User: A tryptophan on a loop sits at the heart of this site on an SMI1/KNR4 family protein from Actinomycetes. How does my 71-residue minibinder meet it?

Target: MAESEPDLMTLLRRLDDPEWLEWPMGYSRSEAAVPFGRLVFRLESDFGTSCEAERDTQDSSEYGRVIVPAEATVCGTRIVVCLSKFGSLALVSADNPGAFFGTDDAQAEGELDAGDLERVEQAVIGLGYVVVPEELLNLRYDGESRLRPWDKGAWQPSWWDRFFGFF

Starting binder: MRRLREHFRGRFARLFEIVEEFEKESPGESHEAILRRAIRKYWDKYRPFLGQLFGSEEDLYDFIYERFFRR

Predicted structure:
């Protein structure tokens, strides 16, 4: 009900602790693994397929990701679900994070089916995750965490880099 | 920085599709020329979003070139 951008932005700023870049204080890898494993099983069941999963990602704010393969989706484009180590945040993308500018863009391009998206989001929410729109994560990072300049050039860190980025 | 490069390749997949299309159309064109044309098309399509992440089309070109074509 109250999932407006201002409410989610407030959550992101609250989660943004400059002293804890890769994972939050009190982070438990084993506790993170439980809902993630259940999510993989749920998505495999809902889509009738096996899903590739990456877990316990090193040198990243991302815990892991699970992929609904292209052959199991209506549009024939894989769906990637990324789970942050922070705040149970989840990001749902067609093809790859950033490949489209949000799920609305992916749907407008004919690369993401609304029914598939709903099934993925319901699974993610049902496992206790908080879905954050990619459009919000694409906003320029303006918090106090000192993100490493992982590029010498023009890329400006975004909120995606804070909670799903690599070090 | 290998994982970061792989991440950006996935993130810019739509740009690289354009690059592949242009490579097929013009096999004798240089990598730089193809990338310039692809960046122009990609920037024109997604300018409202790319402009928030890059200061200019040239900045996007430099970022992609440095990451994927230099060396």
């Amino acid at each position: 009900m109250a999932e407006s951008e201002p409410d989610l932005m407030t959550l992101l700023r609250r989660l943004d602790d400059p002293e804890w870049l890769e994972w939050p204080m009190g982070y438990s890898r084993s506790e993170a693994a439980v809902p993630f494993g259940r999510l993989v099983f749920r998505l495999e069941s809902d889509f009738g397929t096996s899903c590739e999963a990456e877990r316990d990602t090193q040198d990243s704010s991302e815990y892991g990701r699970v992929i609904v393969p292209a052959e199991a989706t209506v549009c024939g484009t894989r769906i990637v679900v990324c789970l942050s180590k922070f705040g149970s945040l989840a990001l749902v993308s067609a093809d790859n994070p950033g490949a489209f500018f949000g799920t609305d863009d992916a749907q407008a391009e004919g690369e993401l089916d609304a029914g598939d998206l709903e099934r993925v989001e319901q699974a993610v929410i049902g496992l206790g995750y908080v879905v954050v729109p990619e459009e919000l994560l694409n906003l320029r990072y303006d918090g106090e965490s000192r993100l490493r300049p992982w590029d010498k050039g023009a890329w400006q860190p975004s909120w995606w880099d804070r909670f799903f980025g690599f070090f | 920085m290998r994982r970061l490069r792989e991440h950006f390749r996935g993130r810019f997949a739509r740009l690289f599709e354009i690059v592949e299309e242009f490579e097929k159309e013009s096999p004798g064109e240089s990598h730089e020329a193809i990338l310039r044309r692809a960046i122009r098309k990609y920037w024109d399509k997604y300018r409202p979003f790319l402009g928030q992440l890059f200061g200019s089309e040239e900045d996007l070109y430099d970022f992609i070139y440095e990451r994927f074509f230099r060396r």

Expert: That is the target's Trp155, and all three binder helices touch it. Helix 1 also reaches target Trp150, Trp160 and Phe166, while helix 2 covers target Phe101. All structures and outcomes here are computed predictions, with no binding measured.

User: How would Phe63Ala, in binder helix 3, change the interaction with the target?

Expert: It is predicted to weaken it. Phe63 rests against target Asp151 and Trp155, and with alanine the binder cannot be placed reliably. A methyl group probably cannot fill the space the ring leaves. The start remains the running best.

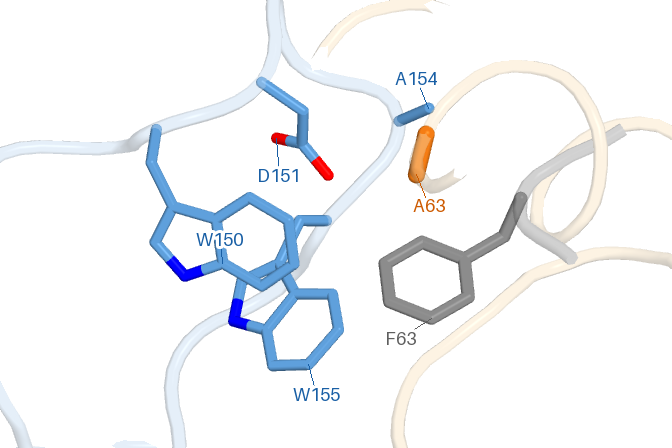
Phe63Ala, with the old side chain gray, the new one orange, and target Trp150, Asp151 and Trp155 blue. Here and below, any dashes link polar atoms that lie close in one sampled model; the discussion ignores those that don't recur across predictions.

User: Is Leu53Asn, in helix 2, expected to be affinity-enhancing or affinity-reducing?

Expert: Expected to be enhancing. Asparagine keeps leucine's contact with target Trp155 and hydrogen-bonds to the backbone of target Gln156 through both its backbone and its side chain. Binder Gly51 and Gln52 also gain bonds to target Arg140, and together these seem to outweigh some lost helix 1 contacts. This becomes the running best.

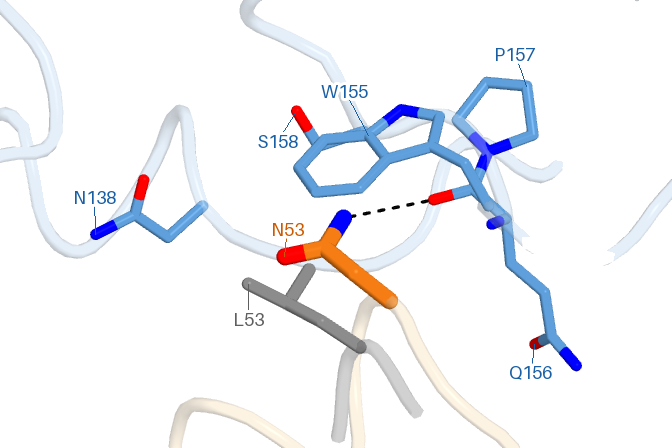
Leu53Asn beside target Trp155 and Gln156.

User: Were the binder to carry Gly10Ala, Tyr46Met and Phe49Trp, how would it fare against the running best?

Expert: Likely far worse, so the set is dropped. Gly10 in helix 1 grazes target Asn96 and Ala99, while both helix 2 rings lean on target Phe101. The variant has no dependable docking, and no single substitution can be blamed.

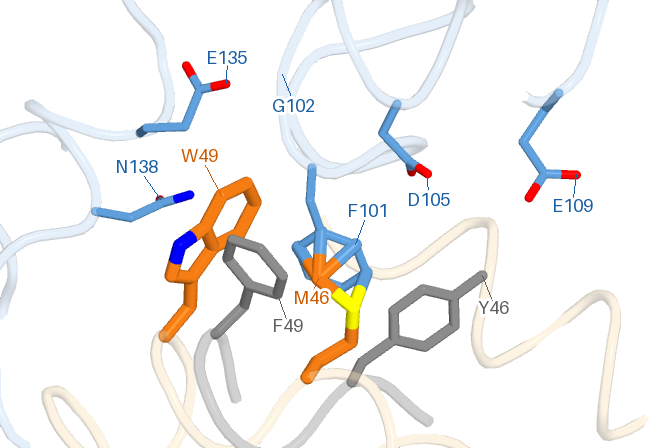
Phe49Trp and Tyr46Met near target Phe101, Asp105 and Glu109.

User: Does Gln52Glu, in helix 2, undermine what the running best does well?

Expert: Yes, severely, in the prediction, so it is left out. Gln52 lies against target Asn138 and Leu139 and bonds to the backbone of target Arg140; with glutamate, the binder's position is uncertain. Glutamate adds a charge and cannot donate a side-chain hydrogen bond, either of which could explain the loss.

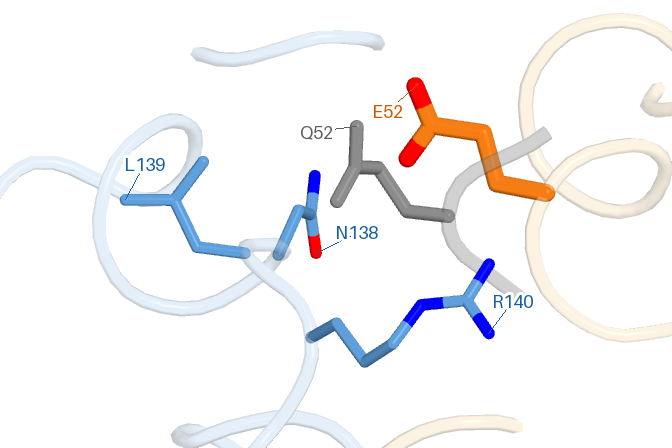
Gln52Glu beside target Asn138, Leu139 and Arg140.

User: Is the Gln52Asn variant worth pursuing for binding?

Expert: Yes, it is predicted to bind better and becomes the running best. The shorter amide bonds to the target backbone at Asn138 instead of Arg140, and binder Arg11 gains a bond to Asn138 too. Given the glutamate result, this position appears to suit a neutral hydrogen-bond donor.

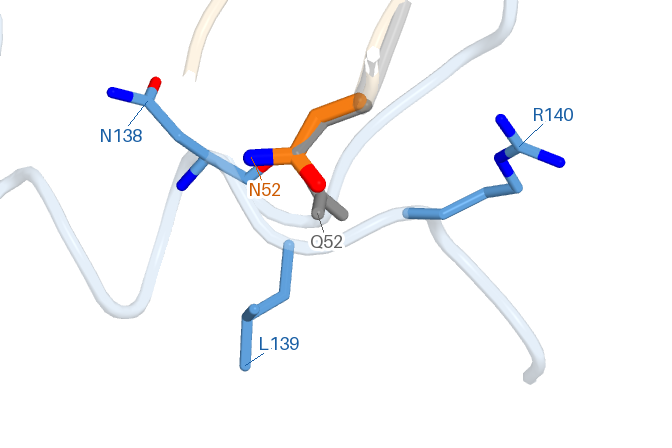
Gln52Asn beside target Asn138, Leu139 and Arg140.

User: Is the variant with Arg3Asn, Arg14Val and Phe49Tyr a stronger binder than the running best?

Expert: No, it is computed to be far weaker and is discarded. In helix 1, Arg3 touches target Phe166, and Arg14 bonds to the target's Ala99 backbone and forms a salt bridge with its Asp105. Phe49 meets target Phe101. The variant yields no trustworthy complex; losing Arg14's polar contacts is one possible cause.

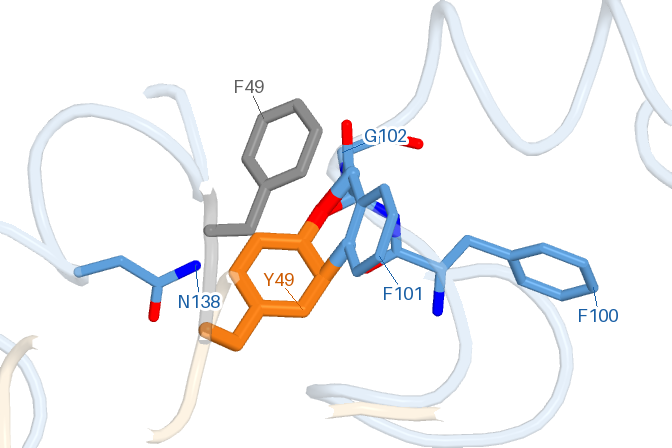
Phe49Tyr near target Phe100 and Phe101.

User: How would His7Thr, in helix 1, change the interaction?

Expert: It is predicted to weaken it greatly, so histidine stays. Its ring lies against target Trp160 and Phe166, whereas the threonine variant finds no convincing placement. A short, branched side chain probably cannot reach across those aromatics.

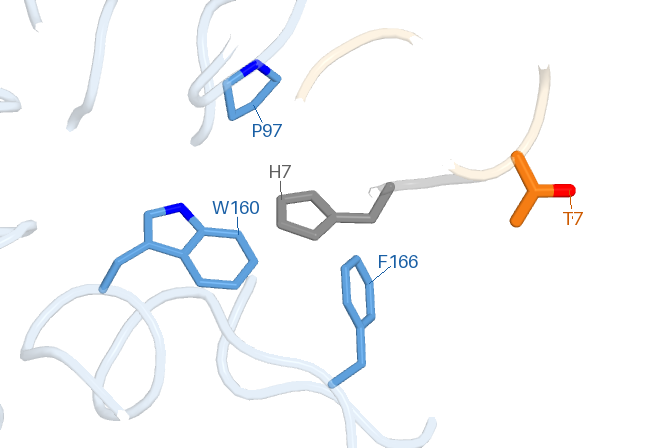
His7Thr, laid onto the earlier design's pose, with target Pro97, Trp160 and Phe166.

User: Is Gly55Asp, in the loop after helix 2, expected to enhance or reduce affinity?

Expert: Expected to enhance it. Glycine only brushes target Gln156, while aspartate forms a salt bridge with target Arg140. That charge pairing apparently outweighs binder Arg11 losing its bond to target Asn138 and binder Phe63 leaving target Asp151. Asp55 joins the running best.

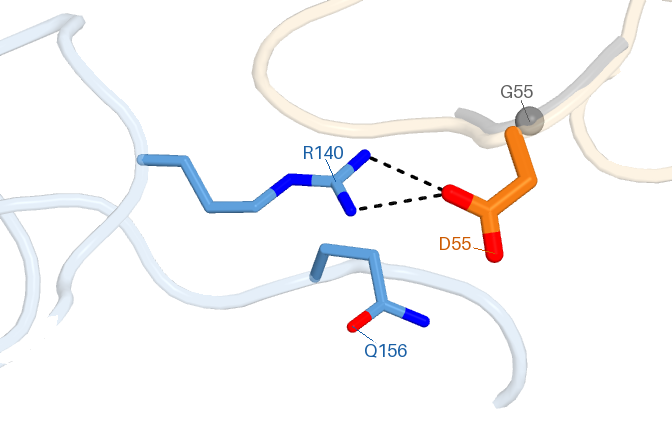
Gly55Asp with target Arg140 and Gln156.

User: With Arg14Lys, Phe49Tyr and Asn52Gln, how would the binder fare?

Expert: Likely far worse than the running best, which stands. Lys14 still touches target Phe100 but lacks arginine's links to target Ala99 and Asp105. Tyr49 stays on target Phe101, and Gln52 bonds to the target backbone at Arg140 instead of Asn138. Lysine's losses may matter most, but they are not isolated here.

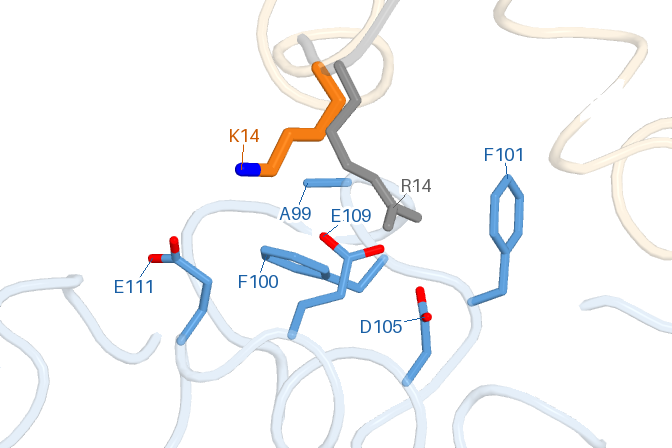
Arg14Lys with target Ala99, Phe100 and Asp105.

User: Does Arg11Leu, in helix 1, undermine the running best?

Expert: Yes, the predicted damage is large, and arginine is kept. Arg11 stretches along target Gly98 and Trp155; with leucine, the complex is poorly defined. Leucine may lack the reach or the flat end group this spot suits.

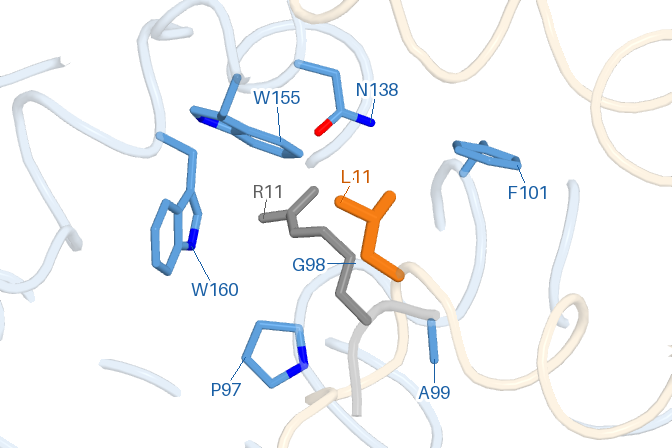
Arg11Leu, laid onto the earlier design's pose, near target Gly98, Asn138 and Trp155.

User: Is the reversion Asn53Leu worth pursuing for binding?

Expert: No, it is modelled to bind worse, so Asn53 stays. Leucine retains the contact with target Trp155 and the backbone-to-backbone bond with target Gln156, but loses the side-chain bond. That suggests the amide itself matters, although contacts also shift at binder Arg14, Lys45 and Asn52.

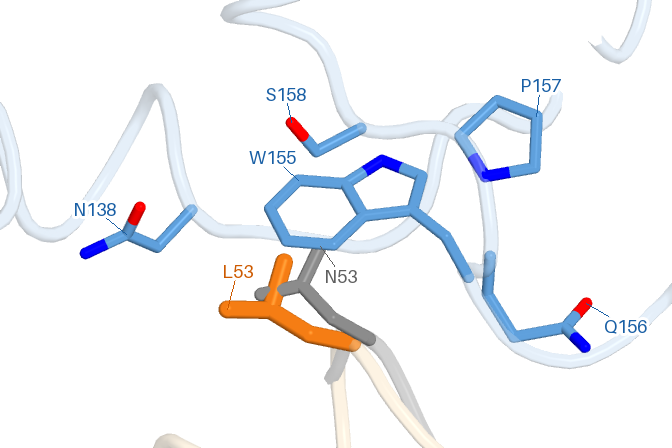
Asn53Leu beside target Trp155 and Gln156.

User: Is the variant with Met1Ser, Leu4Val and Phe49Gln a stronger binder?

Expert: Yes, it is predicted to be stronger, and all three enter the running best. Position 1 has no lasting target contact either way. In helix 1, Val4 keeps leucine's contact with target Phe166 and adds target Trp150, while Gln49 still meets target Phe101. Binder His7 gains a backbone bond to target Asn96, and binder Phe63 picks up target Trp150 and Asp151. The credit cannot be divided.

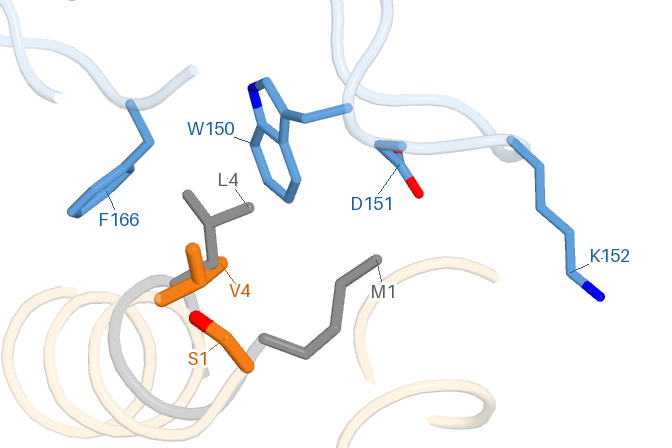
Leu4Val and Met1Ser with target Trp150 and Phe166.

User: How would Gly10Ser change the interaction?

Expert: It would weaken it, by prediction, so glycine remains. Where Gly10 only skims the target, serine touches and hydrogen-bonds to target Asn96, but binder His7 loses its backbone bond to that residue. The new bond may simply displace a more useful one.

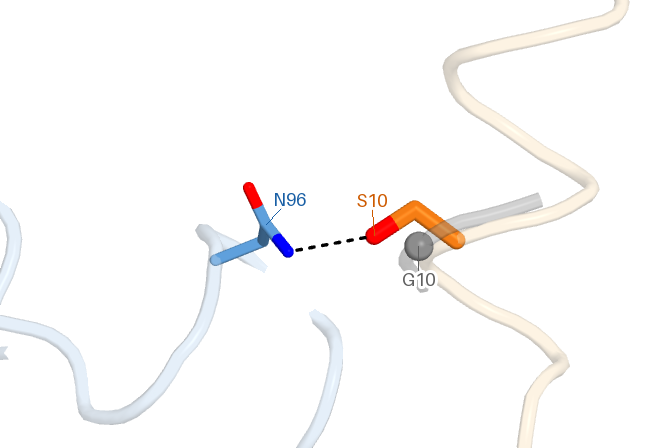
Gly10Ser beside target Asn96.

User: Is Phe63Ser expected to be affinity-enhancing or affinity-reducing?

Expert: Expected to be reducing, and Phe63 stays. Serine bonds to target Asp151 but gives up the ring's packing against target Trp150, Asp151 and Trp155; binder His7's backbone bond also goes. As with alanine, a small side chain seems unable to cover this surface.

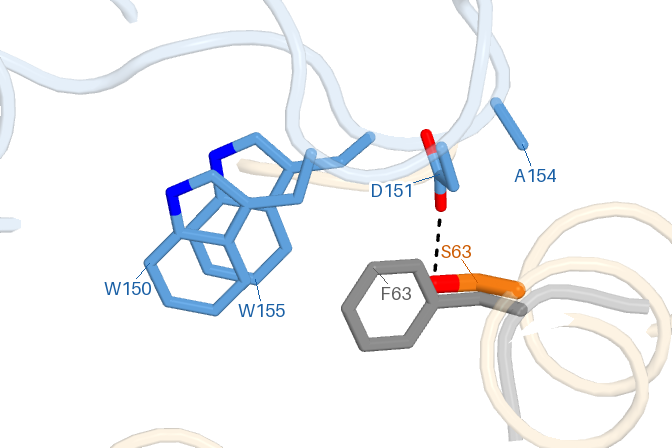
Phe63Ser with target Trp150, Asp151 and Trp155.

User: Were the binder to carry Phe12Ile, in helix 1, how would it fare?

Expert: Likely far worse than the running best, so Phe12 is retained. The ring only grazes target Trp155, and isoleucine makes no consistent contact, which hardly explains so large a loss. Contacts change at binder Arg3, His7, Arg11 and Asp59, so Phe12 may help position the helix.

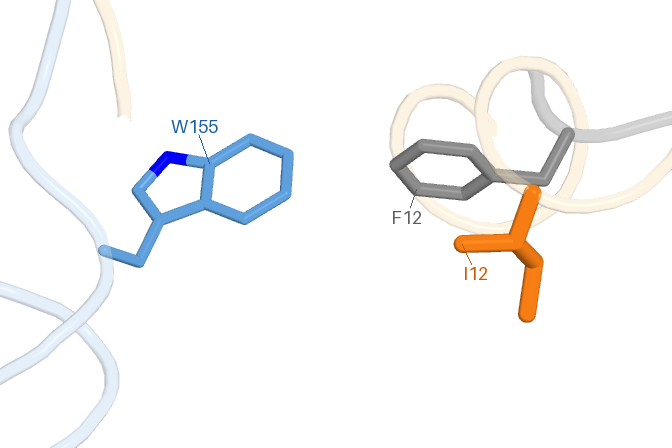
Phe12Ile near target Trp155.

User: Do Ala13Pro, Asn53Leu and Phe54Trp together undermine the running best?

Expert: Yes, badly, according to the prediction, and none is kept. Ala13 scarcely reaches target Asp95, Asn53 bonds to target Gln156, and Phe54, in the loop, sits on target Ala154 and Trp155. The variant cannot be docked with confidence. Proline could disrupt helix 1, leucine is unfavorable alone, and tryptophan may crowd the loop.

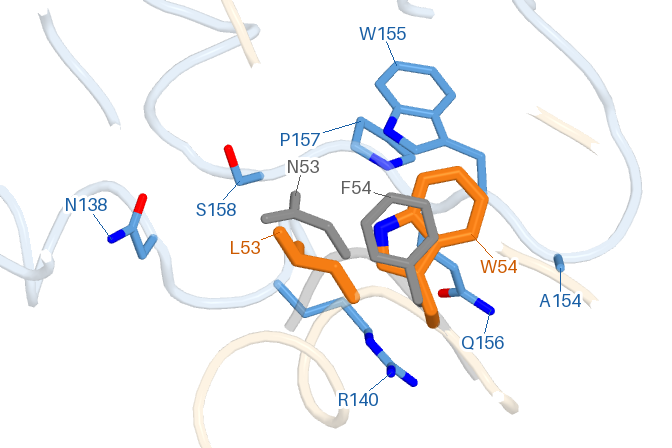
Asn53Leu and Phe54Trp with target Ala154, Trp155 and Gln156.

User: Is the Arg11Tyr variant worth pursuing?

Expert: No, its predicted binding is worse, so Arg11 stays. Tyrosine preserves the contacts with target Gly98 and Trp155, but binder His7 loses its bond to target Asn96, and binder Phe63 leaves target Trp150 and Asp151. The rigid ring may fit locally at a cost elsewhere.

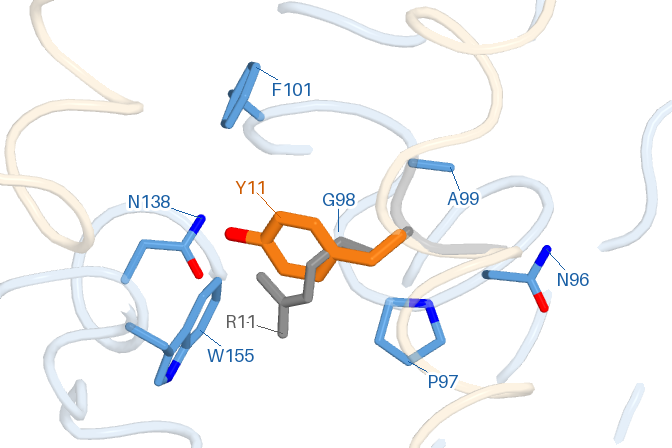
Arg11Tyr near target Asn96, Gly98 and Trp155.

User: Is the Gln49His variant a stronger binder than the running best?

Expert: No, it is computed to be about equivalent, and Gln49 is kept. Both residues lie against target Phe101, though binder Asn52 loses touch with target Leu139. This position seems to accept either polar side chain.

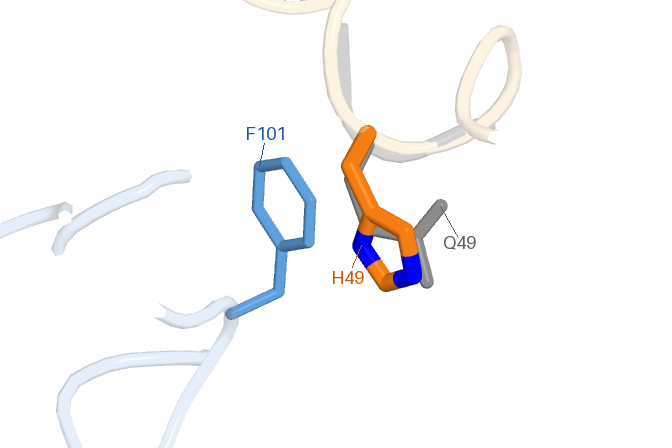
Gln49His beside target Phe101.

User: How would Val4Leu, Arg14Glu and Phe54Met change the interaction?

Expert: They are predicted to weaken it sharply and are not adopted. Val4 meets target Trp150 and Phe166, Arg14 pairs with target Asp105, and Phe54 covers target Ala154 and Trp155. No reliable arrangement emerges for the variant. Glu14 could repel Asp105, but the other substitutions may contribute.

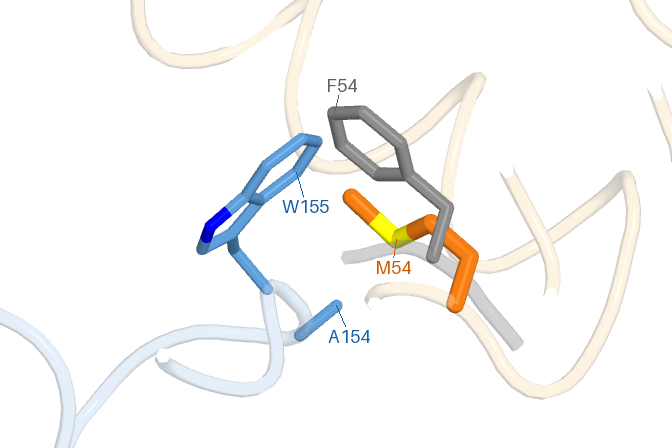
Phe54Met with target Ala154 and Trp155.

User: Which design is best overall?

Expert: The one carrying Met1Ser, Leu4Val, Phe49Gln, Gln52Asn, Leu53Asn and Gly55Asp. It is predicted to bind far better than the start, with a confidently modelled interface.

Final binder: SRRVREHFRGRFARLFEIVEEFEKESPGESHEAILRRAIRKYWDKYRPQLGNNFDSEEDLYDFIYERFFRR

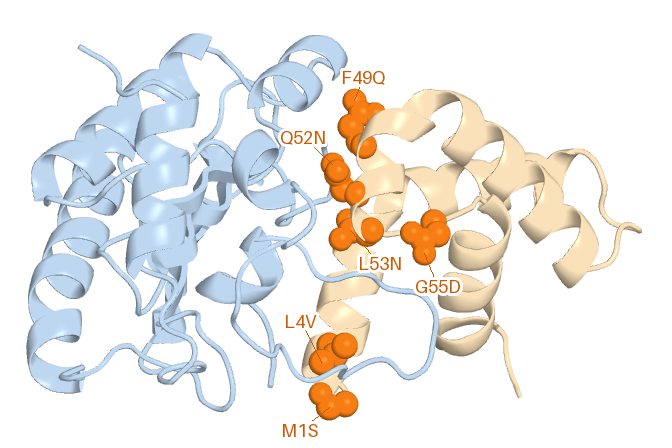
The final complex, with the target pale blue, the binder pale orange, and side chains that differ from the start as orange spheres.

User: What does this target want from a binder?

Expert: The predictions favor covering its aromatic residues with large side chains that have flat groups: binder Phe63 and Arg11 at target Trp155, and binder His7 at target Trp160 and Phe166. Binder Val4, Phe8 and Phe54 extend that cover, while Tyr46, Leu50 and a glutamine or histidine at 49 meet target Phe101.

They also favor polar partners beside this surface: asparagines at binder 52 and 53 for the target backbone at Asn138 and Gln156, and aspartate at 55 for target Arg140. Binder Arg14 appears worth keeping opposite target Asp105, though it is only ever replaced alongside other residues.

The predictions argue against shrinking binder His7 or Phe63, putting glutamate at 52, using leucine or tyrosine at 11, or swapping Phe12 for isoleucine despite its slight contact. They also disfavor new hydrogen bonds that cost existing contacts, as serine's do at binder positions 10 and 63.